# Changing a minibinder against head-specific guanylate cyclase

The target is head-specific guanylate cyclase from Neoptera, possibly a single domain of it.

Target sequence: MLFSDIVGFTSICSTATPFMVISMLEMLYKDFDEFCGFFDVYKVETIGDAYCVASGLHRAGIYDAHKVAWMALRMIDACSKHNTHDGQHIKMRIGIHTGTVLAGVVGRKMPRYCLFGHNVTIANKFESGSVECKINISPTTKNWLIKHDDYNNFDLHARDPSCLPKEYTNAEGTCYFLEGYSHPTVECDAKVEHHIEAAMNQINETN

Starting binder sequence: GKYYNYDVLFLEMYFDLVDDDGEEYHLDATEEVSEEQIPSVKKRIIDEFRKVFPNIVKFEMSSESYRVNN

Backbone model:
Amino acid sequence: MLFSDIVGFTSICSTATPFMVISMLEMLYKDFDEFCGFFDVYKVETIGDAYCVASGLHRAGIYDAHKVAWMALRMIDACSKHNTHDGQHIKMRIGIHTGTVLAGVVGRKMPRYCLFGHNVTIANKFESGSVECKINISPTTKNWLIKHDDYNNFDLHARDPSCLPKEYTNAEGTCYFLEGYSHPTVECDAKVEHHIEAAMNQINETN
Amino acid sequence: GKYYNYDVLFLEMYFDLVDDDGEEYHLDATEEVSEEQIPSVKKRIIDEFRKVFPNIVKFEMSSESYRVNN
């Protein structure tokens, strides 16, 4: 699961018109919605104001964490191409956690698709434990990313173990900042989106 | 590809729940497991979901299945 939030959103709302705020969000979230389609990840109806996605809800796969990590890298890049009302780039902090959730339909009369479980809360804590323009990933997510050799070329920077949320009790290790990704068939100085596109194309061609 | 990588076993669990207001929940959970882990993972998942839904009057795992992802 991925949680993201706009850094300084309360300040933006206090100094911008409602139409400026709505326009900014619509332009940014249109890009994110296109990424959800490309990575085949589910946009979760959020608790609060965060943009949330999950992979593996209808069919779990070995690259679920990879797809979410690649989406997070695309989201950070997209934020640099969008401005607030005062000309500053949009800045987000992002958290990623991998773990089992309970998902499905609730209610007979007005059925809703909902997510439940401790790991939903944990993913939110990794977002709040991140910093602006950084992707904070859980030890579980890091282990999933490196587990499958074909697509493990993520640029990961270990954080001090004191940065782990208190609620995260089950894994040895620390959280990491996810800084980038490289694909062996793409030139090393190419933009990250080209590396990610190569990886996704290769996955989609594998039966 | 799948010819060069590890196959991964997924445990797929399906649950039917009813709370004390009569609200129905048709939920699933999926977790990567080894065959040795299956009994402990099932117990852990059930225990965690009982904590999430403390007002449940009916809790039933309606089915389970195993899928290898390649």

All structures and outcomes in this document are computed predictions, not measurements.

## Round 1: A29Y/F49L

Would A29Y/F49L be a gain or a loss for binding to the target? A predicted loss relative to the parent, meaning the best design so far, which here is the starting binder.

The changes enlarge Ala29 in the binder's second strand and shrink Phe49 in its helix. Neither design can be placed reliably on the target, so contacts cannot explain the difference. Both changes are dropped.

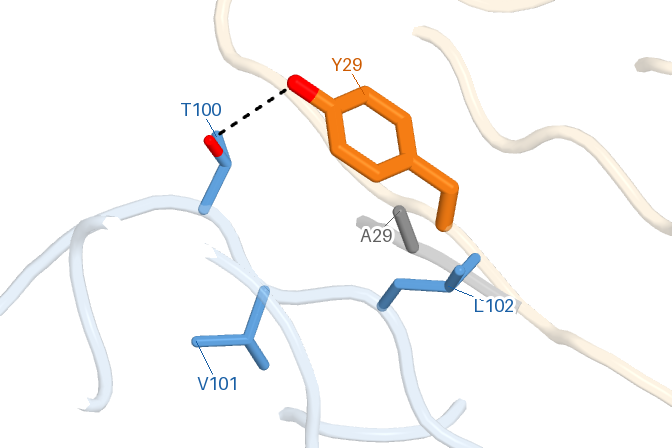
A29Y is shown with the old side chain in gray, the new one in orange, and target Thr100, Val101 and Leu102 in blue. Here and below, any dashes link polar atoms that lie close in one sampled model; only those that persist from model to model count as bonds in the text.

## Round 2: D28H

Does D28H give the target a stronger partner than the parent? Yes, a stronger one is predicted.

The binder now takes up a well-defined position. His28, in its second strand, rests against target Leu57 and Ala103, hydrogen bonds to target Tyr113, and makes a backbone-to-backbone hydrogen bond with Ala103. A ring that can both cover nonpolar surface and hydrogen bond probably suits this spot better than a charged aspartate. D28H is carried forward.

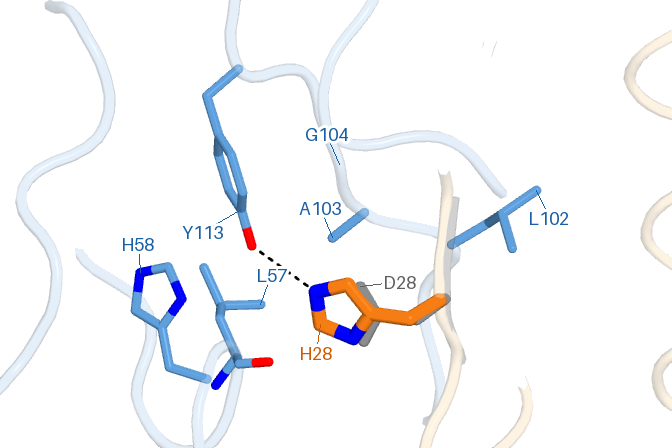
D28H is shown with target Leu57, Ala103 and Tyr113.

## Round 3: E32D

Does E32D make this a better binder? No, it is predicted to be a far worse one.

Glu32, in the binder's second strand, lies against target Trp144 and forms a salt bridge with target Lys147. Aspartate keeps the charge but is one carbon shorter, and the binder no longer docks convincingly. This suggests that reach matters here, and Glu32 stays.

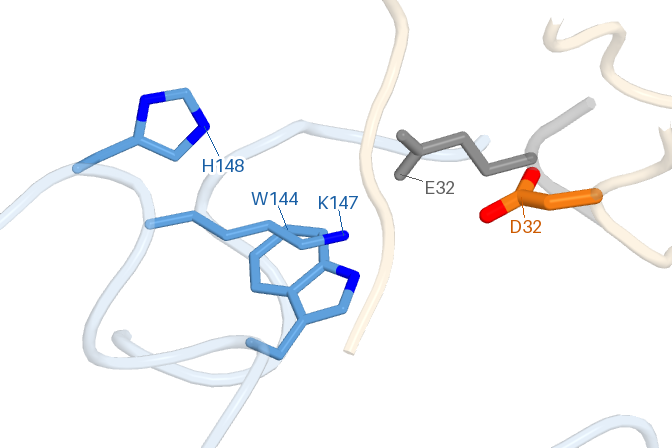
E32D is shown with target Trp144, Lys147 and His148.

## Round 4: F10I/H28Y

How does F10I/H28Y rate as a change to binding? Very harmful, according to the prediction.

In the parent, first-strand Phe10 covers target Ala60 and Gly61, while His28 meets target Leu57, Ala103 and Tyr113. The variant has no dependable placement and is set aside. Isoleucine lacks the flat ring that can lie over a small-residue loop, and tyrosine may be too long for the histidine's site, but the two effects cannot be separated.

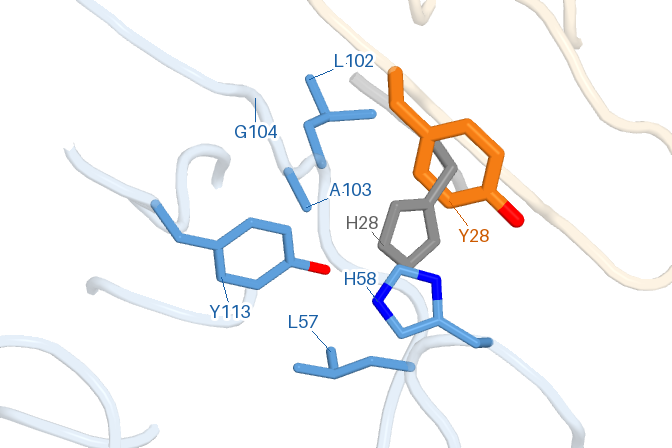
H28Y is shown with target Leu57, Ala103 and Tyr113.

## Round 5: L27I/E31L

Were the binder to carry L27I/E31L, how would it fare? It is predicted to do far worse than the parent.

Both positions are in the binder's second strand. Leu27 sits against target Ala103, Gly104 and Phe116, and Glu31 touches and hydrogen bonds to target Thr100. With the changes, the binding position becomes uncertain. Isoleucine's branch near the backbone may fit poorly, and leucine cannot form a side-chain hydrogen bond. Either could be responsible, and neither is kept.

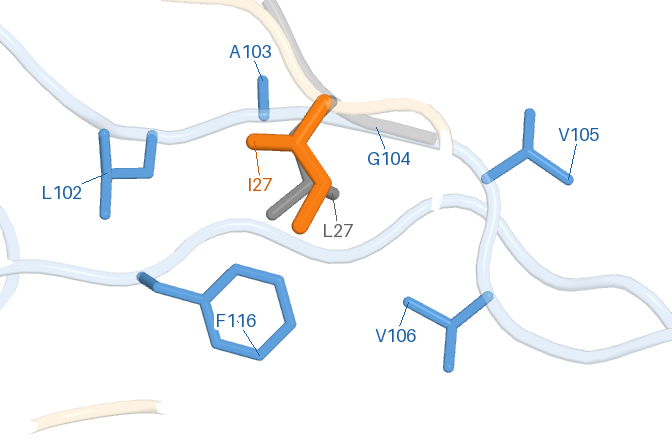
L27I is shown with target Ala103, Gly104 and Phe116.

## Round 6: E12K

Would E12K be a gain or a loss for binding? A predicted gain.

Glu12, in the binder's first strand, has no lasting contact with the target. Lys12 hydrogen bonds to the backbone of target His58, plausibly because its amine can donate to a carbonyl, as a carboxylate cannot.

Other shifts may contribute. Binder Phe10 reaches target Trp144, and binder Tyr66 meets target Arg59 and bonds to the backbone of Ala60. Binder Arg67 leaves the like-charged Arg59, while binder Thr30 loses touch with Ala60. E12K joins the parent.

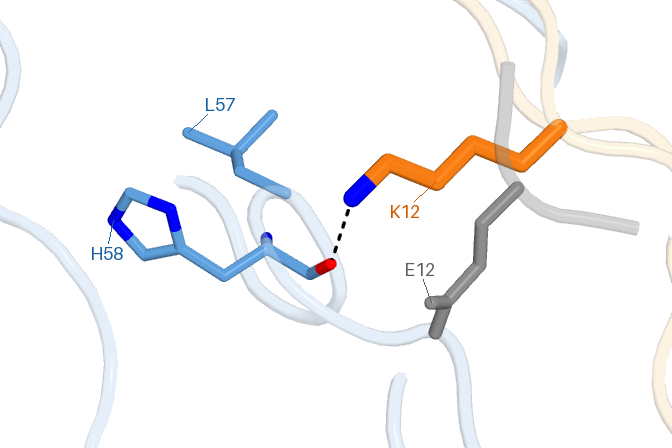
E12K is shown with target Leu57 and His58.

## Round 7: N69M

Does N69M give the target a stronger partner? No, a weaker one is predicted.

Asn69, in the binder's third strand, only grazes target Ile62, whereas methionine settles against it. However, binder Tyr66 gives up its contacts with target Arg59 and Ala60 to binder Arg67, bringing two positive charges together again. That rearrangement may outweigh the added nonpolar contact. Asn69 stays.

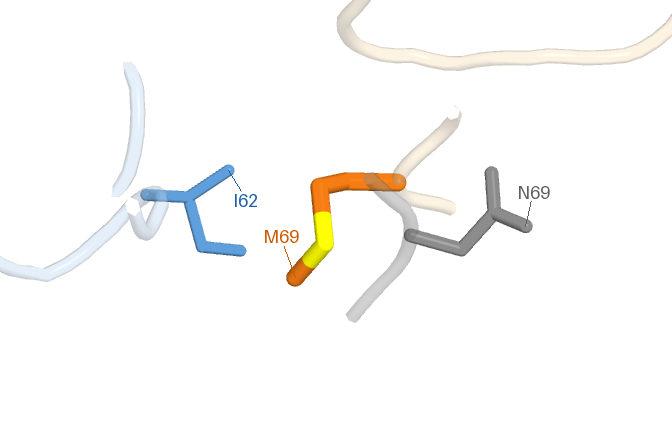
N69M is shown with target Ile62.

## Round 8: A29W

Does A29W make this a better binder? No, it is modelled as a worse one.

Ala29, in the binder's second strand, lightly brushes target Thr100, Val101 and Leu102. Tryptophan presses against them, but binder Leu27 trades target Ala103 for Leu102, and binder Phe15 and Glu23 lose target Leu102 and Val106, respectively. The bulky ring seems to disturb its neighbours' fit, and the parent keeps alanine.

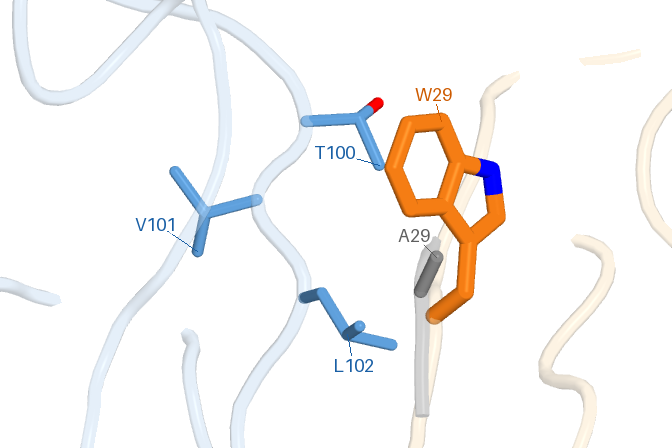
A29W is shown with target Thr100, Val101 and Leu102.

## Round 9: N69S

How does N69S rate as a change to binding? About neutral, by prediction.

Like asparagine, serine at this third-strand position only skims target Ile62. Taken with round 7, this suggests that a small polar residue here leaves the nearby interface undisturbed. The parent is unchanged.

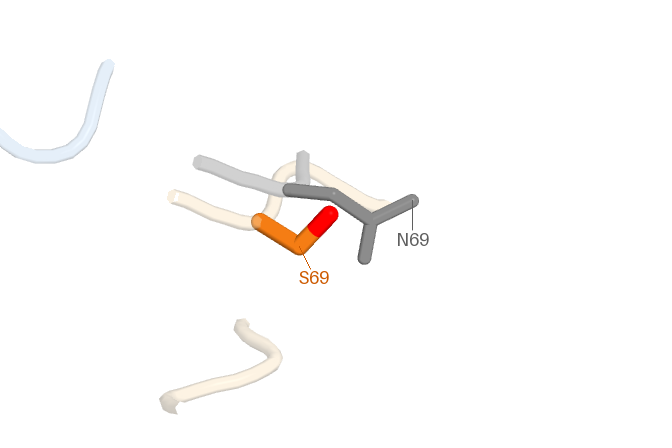
N69S is shown with no target residue close enough to be drawn.

## Round 10: Y6F/E32Y

How would a binder carrying Y6F/E32Y fare? It is expected to do far worse than the parent.

Tyr6, in a binder loop, touches target Ile62, Lys147 and His148, while Phe6 holds no stable contact. Binder Tyr32 still meets target Trp144 and hydrogen bonds to target Asp64 and the Gly61 backbone, but the salt bridge to Lys147 is gone. Among other shifts, binder Phe10 leaves target Gly61 and Trp144 for Arg59, and binder Val8 leaves Ile62.

The result fits a need for both glutamate's length and its charge, though Y6F may share the blame. Both changes are dropped.

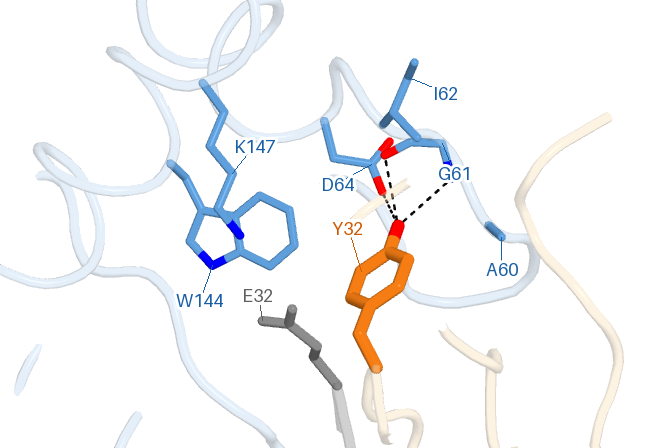
E32Y is shown with target Gly61, Asp64, Trp144 and Lys147.

## Round 11: A29Y

Would A29Y on its own be a gain or a loss? A large predicted loss.

Where binder Ala29 makes only glancing contact, tyrosine lies against target Thr100 and Leu102 and hydrogen bonds to Thr100. Binder Glu23 slides from target Val106 to Gly107 and Arg108, and binder Phe10 and Phe15 lose target Trp144 and Leu102, respectively. Again a large ring appears to displace other contacts, although size alone cannot explain why the larger tryptophan costs less. Ala29 stays.

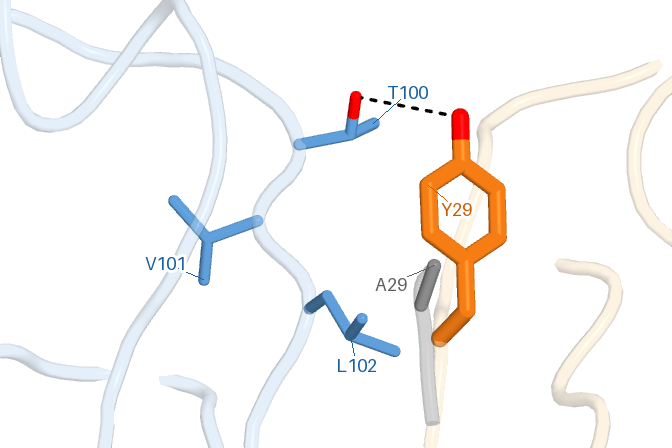
A29Y is shown with target Thr100, Val101 and Leu102.

## Round 12: F49Q

Does F49Q give the target a stronger partner than the parent? Yes, the predicted binding is stronger.

In the binder's helix, both Phe49 and Gln49 rest on target Leu102, so the contacts do not explain the gain. A slimmer side chain may simply fit there more easily than a rigid ring. F49Q is carried forward.

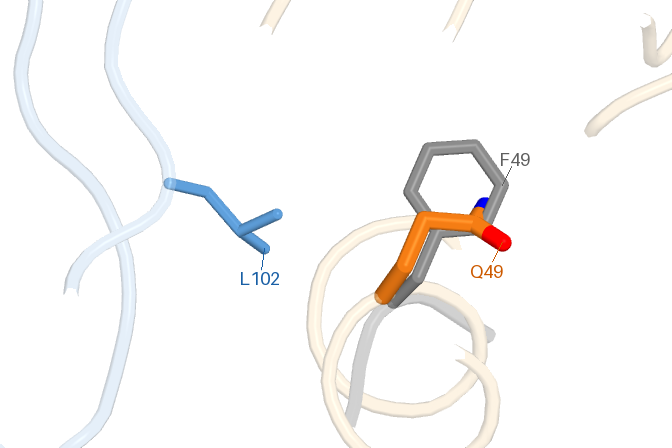
F49Q is shown with target Leu102.

## Round 13: Q49V

Does Q49V make this a better binder? No, it is predicted to be much the same.

Valine keeps the helix in contact with target Leu102, although binder Phe15 loses its own contact with that residue. Since polar glutamine and nonpolar valine do about equally well, being smaller than phenylalanine may matter more than polarity. The leucine of round 1 is no fair test, because it comes paired with A29Y. Gln49 remains.

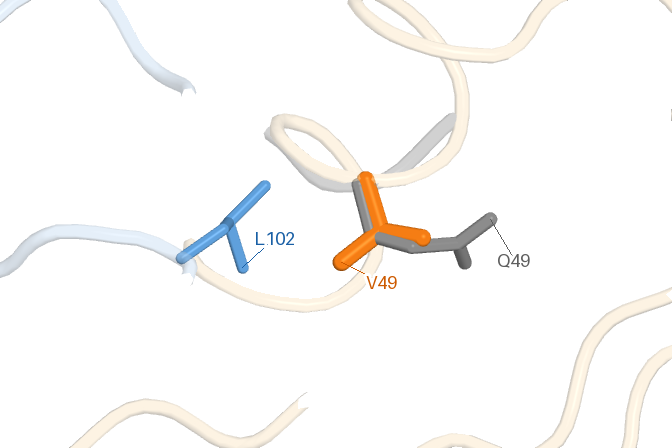
Q49V is shown with target Leu102.

## Round 14: L27F/E48M

How does L27F/E48M rate as a change to binding? It is predicted to be harmful.

In the binder's second strand, Phe27 keeps leucine's partners and adds target Val106. In the helix, Glu48 hydrogen bonds to the backbone of target His118, whereas Met48 lies on target Thr100 and Leu102. Binder Phe15 also loses Leu102. The extra nonpolar contact may not repay the lost hydrogen bond, but neither change is tested alone. Both are set aside.

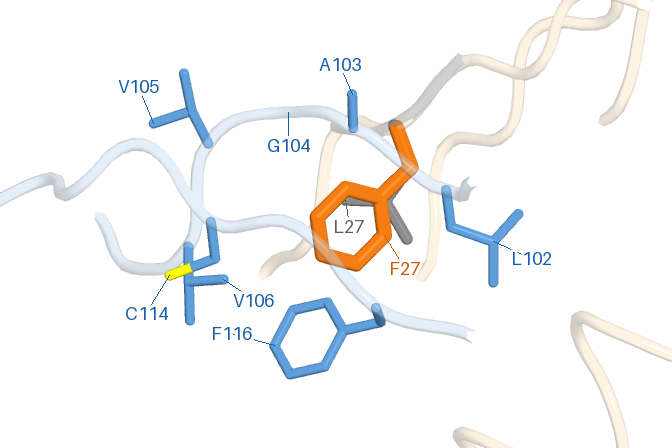
L27F is shown with target Ala103, Gly104, Val106 and Phe116.

## Round 15: V33A/R44K

Were the binder to carry V33A/R44K, how would it fare? It is predicted to do better than the parent.

Binder position 33 is in the loop after the second strand, and position 44 is in the helix. Neither touches the target consistently, before or after, so contacts offer no explanation. An indirect effect on the binder's shape is possible, and neither change can take the credit alone. Both join the parent.

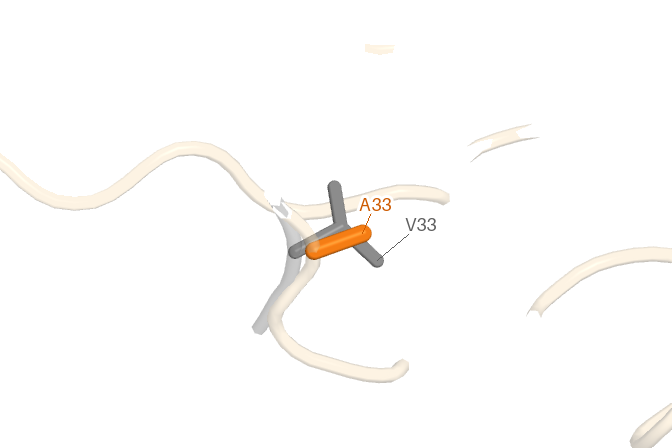
V33A is shown with no target residue close enough to be drawn.

## Round 16: H28P/M61A

Would H28P/M61A be a gain or a loss for binding? A large loss is predicted.

The parent's His28 has its round 2 contacts plus a hydrogen bond to the backbone of target Leu57. The variant has no trustworthy docked position. Proline lacks both histidine's polar ring and the backbone NH used in strand pairing, making it the likelier cause. Still, third-strand Met61, which has no regular target contact, could matter to the binder's fold. Neither change is kept.

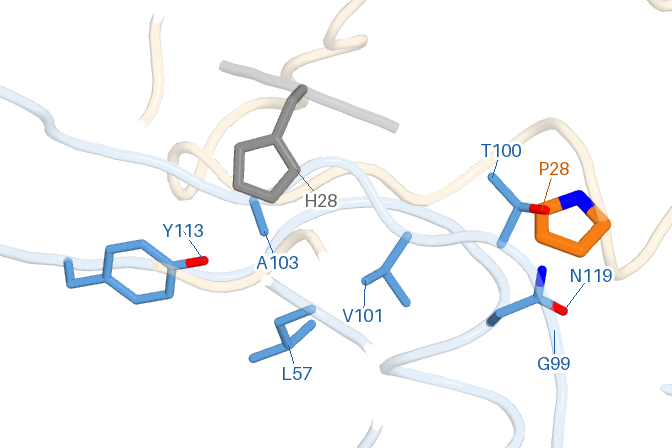
H28P is shown laid onto the parent's pose, with target Leu57, Ala103 and Tyr113.

## Round 17: N5E

Does N5E give the target a stronger partner? No, a roughly equivalent one is predicted.

Neither asparagine nor glutamate in this binder loop engages the target in a lasting way, so the added charge probably has little to act on. Asn5 stays.

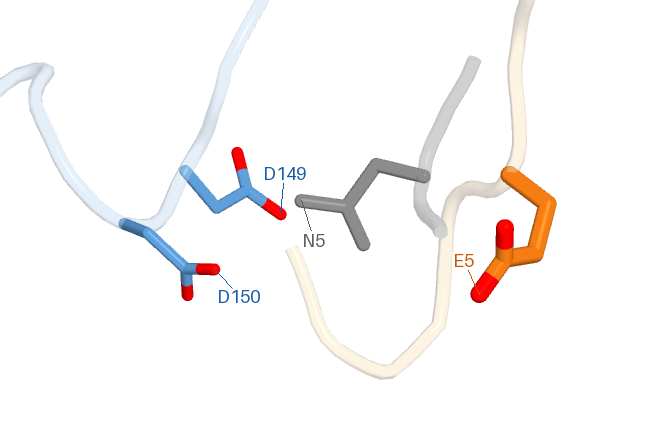
N5E is shown with target Asp149 and Asp150.

## Round 18: E23Y/E48W

Does E23Y/E48W make this a better binder? No, it is modelled as a worse one.

Glu23, in the binder's second strand, lies against target Val106 and hydrogen bonds to the Gly107 backbone, while tyrosine hardly reaches either. In the helix, Trp48 exchanges glutamate's hydrogen bonds to target His118 for contact with target Thr100, Val101, Leu102 and Gly117. Binder Ile45 and Val52 lose target Thr100 and Phe116, respectively.

As in round 14, bulk seems a poor substitute for hydrogen bonds, though each change's share is unknown. Both are dropped.

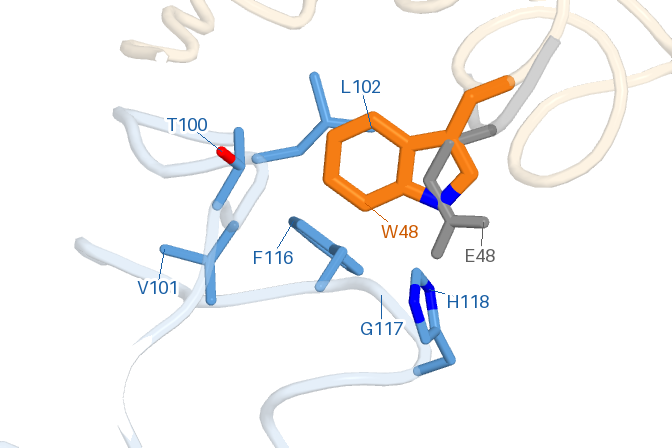
E48W is shown with target Thr100, Val101, Leu102, Gly117 and His118.

## E12K/D28H/V33A/R44K/F49Q together

The best design overall carries these five changes. It is predicted to bind far better than the starting binder, with a confidently modelled interface.

Final binder sequence: GKYYNYDVLFLKMYFDLVDDDGEEYHLHATEEASEEQIPSVKKKIIDEQRKVFPNIVKFEMSSESYRVNN

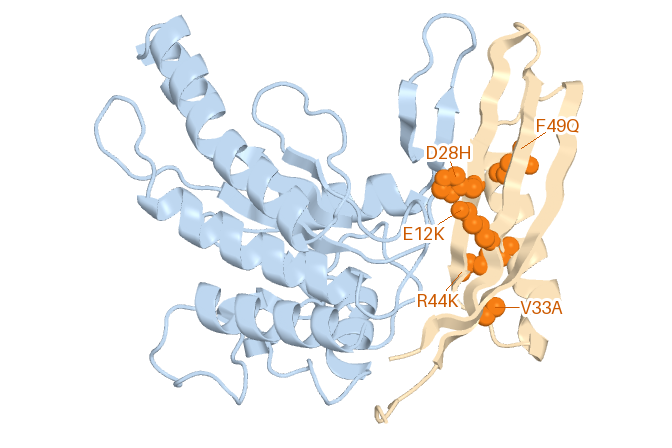
The whole complex is shown with the target in pale blue, the binder in pale orange, and side chains that differ from the start as orange spheres.

## What this target wants from a binder

The predictions favor a binder strand that pairs with the target backbone at Ala103, Val105 and Gly107. Along that strand, the clearest preferences are histidine at 28, facing target Leu57 and Tyr113, and glutamate at 32, long enough to reach target Trp144 and Lys147. Position 29 does best as a small alanine. Nonpolar Leu27 and hydrogen-bonding Glu23 and Glu31 also look worth keeping, though that evidence comes from paired changes.

On one side, the favored binder sets aromatic Phe10 and Tyr66 against the target loop around Ala60, with Lys12 bonding to the backbone of target His58. On the other, its helix offers polar Glu48 to target His118, a modestly sized residue at 49 to target Leu102, and nonpolar Val52 to target Leu102 and Phe116.

The predictions disfavor large rings at binder position 29, aspartate at 28 or 32, and methionine at 69. Paired changes also cast doubt on proline or tyrosine at 28, tyrosine at 32, and bulky nonpolar residues at 48. Throughout, a new contact tends not to pay when it displaces existing hydrogen bonds or a neighbour's fit.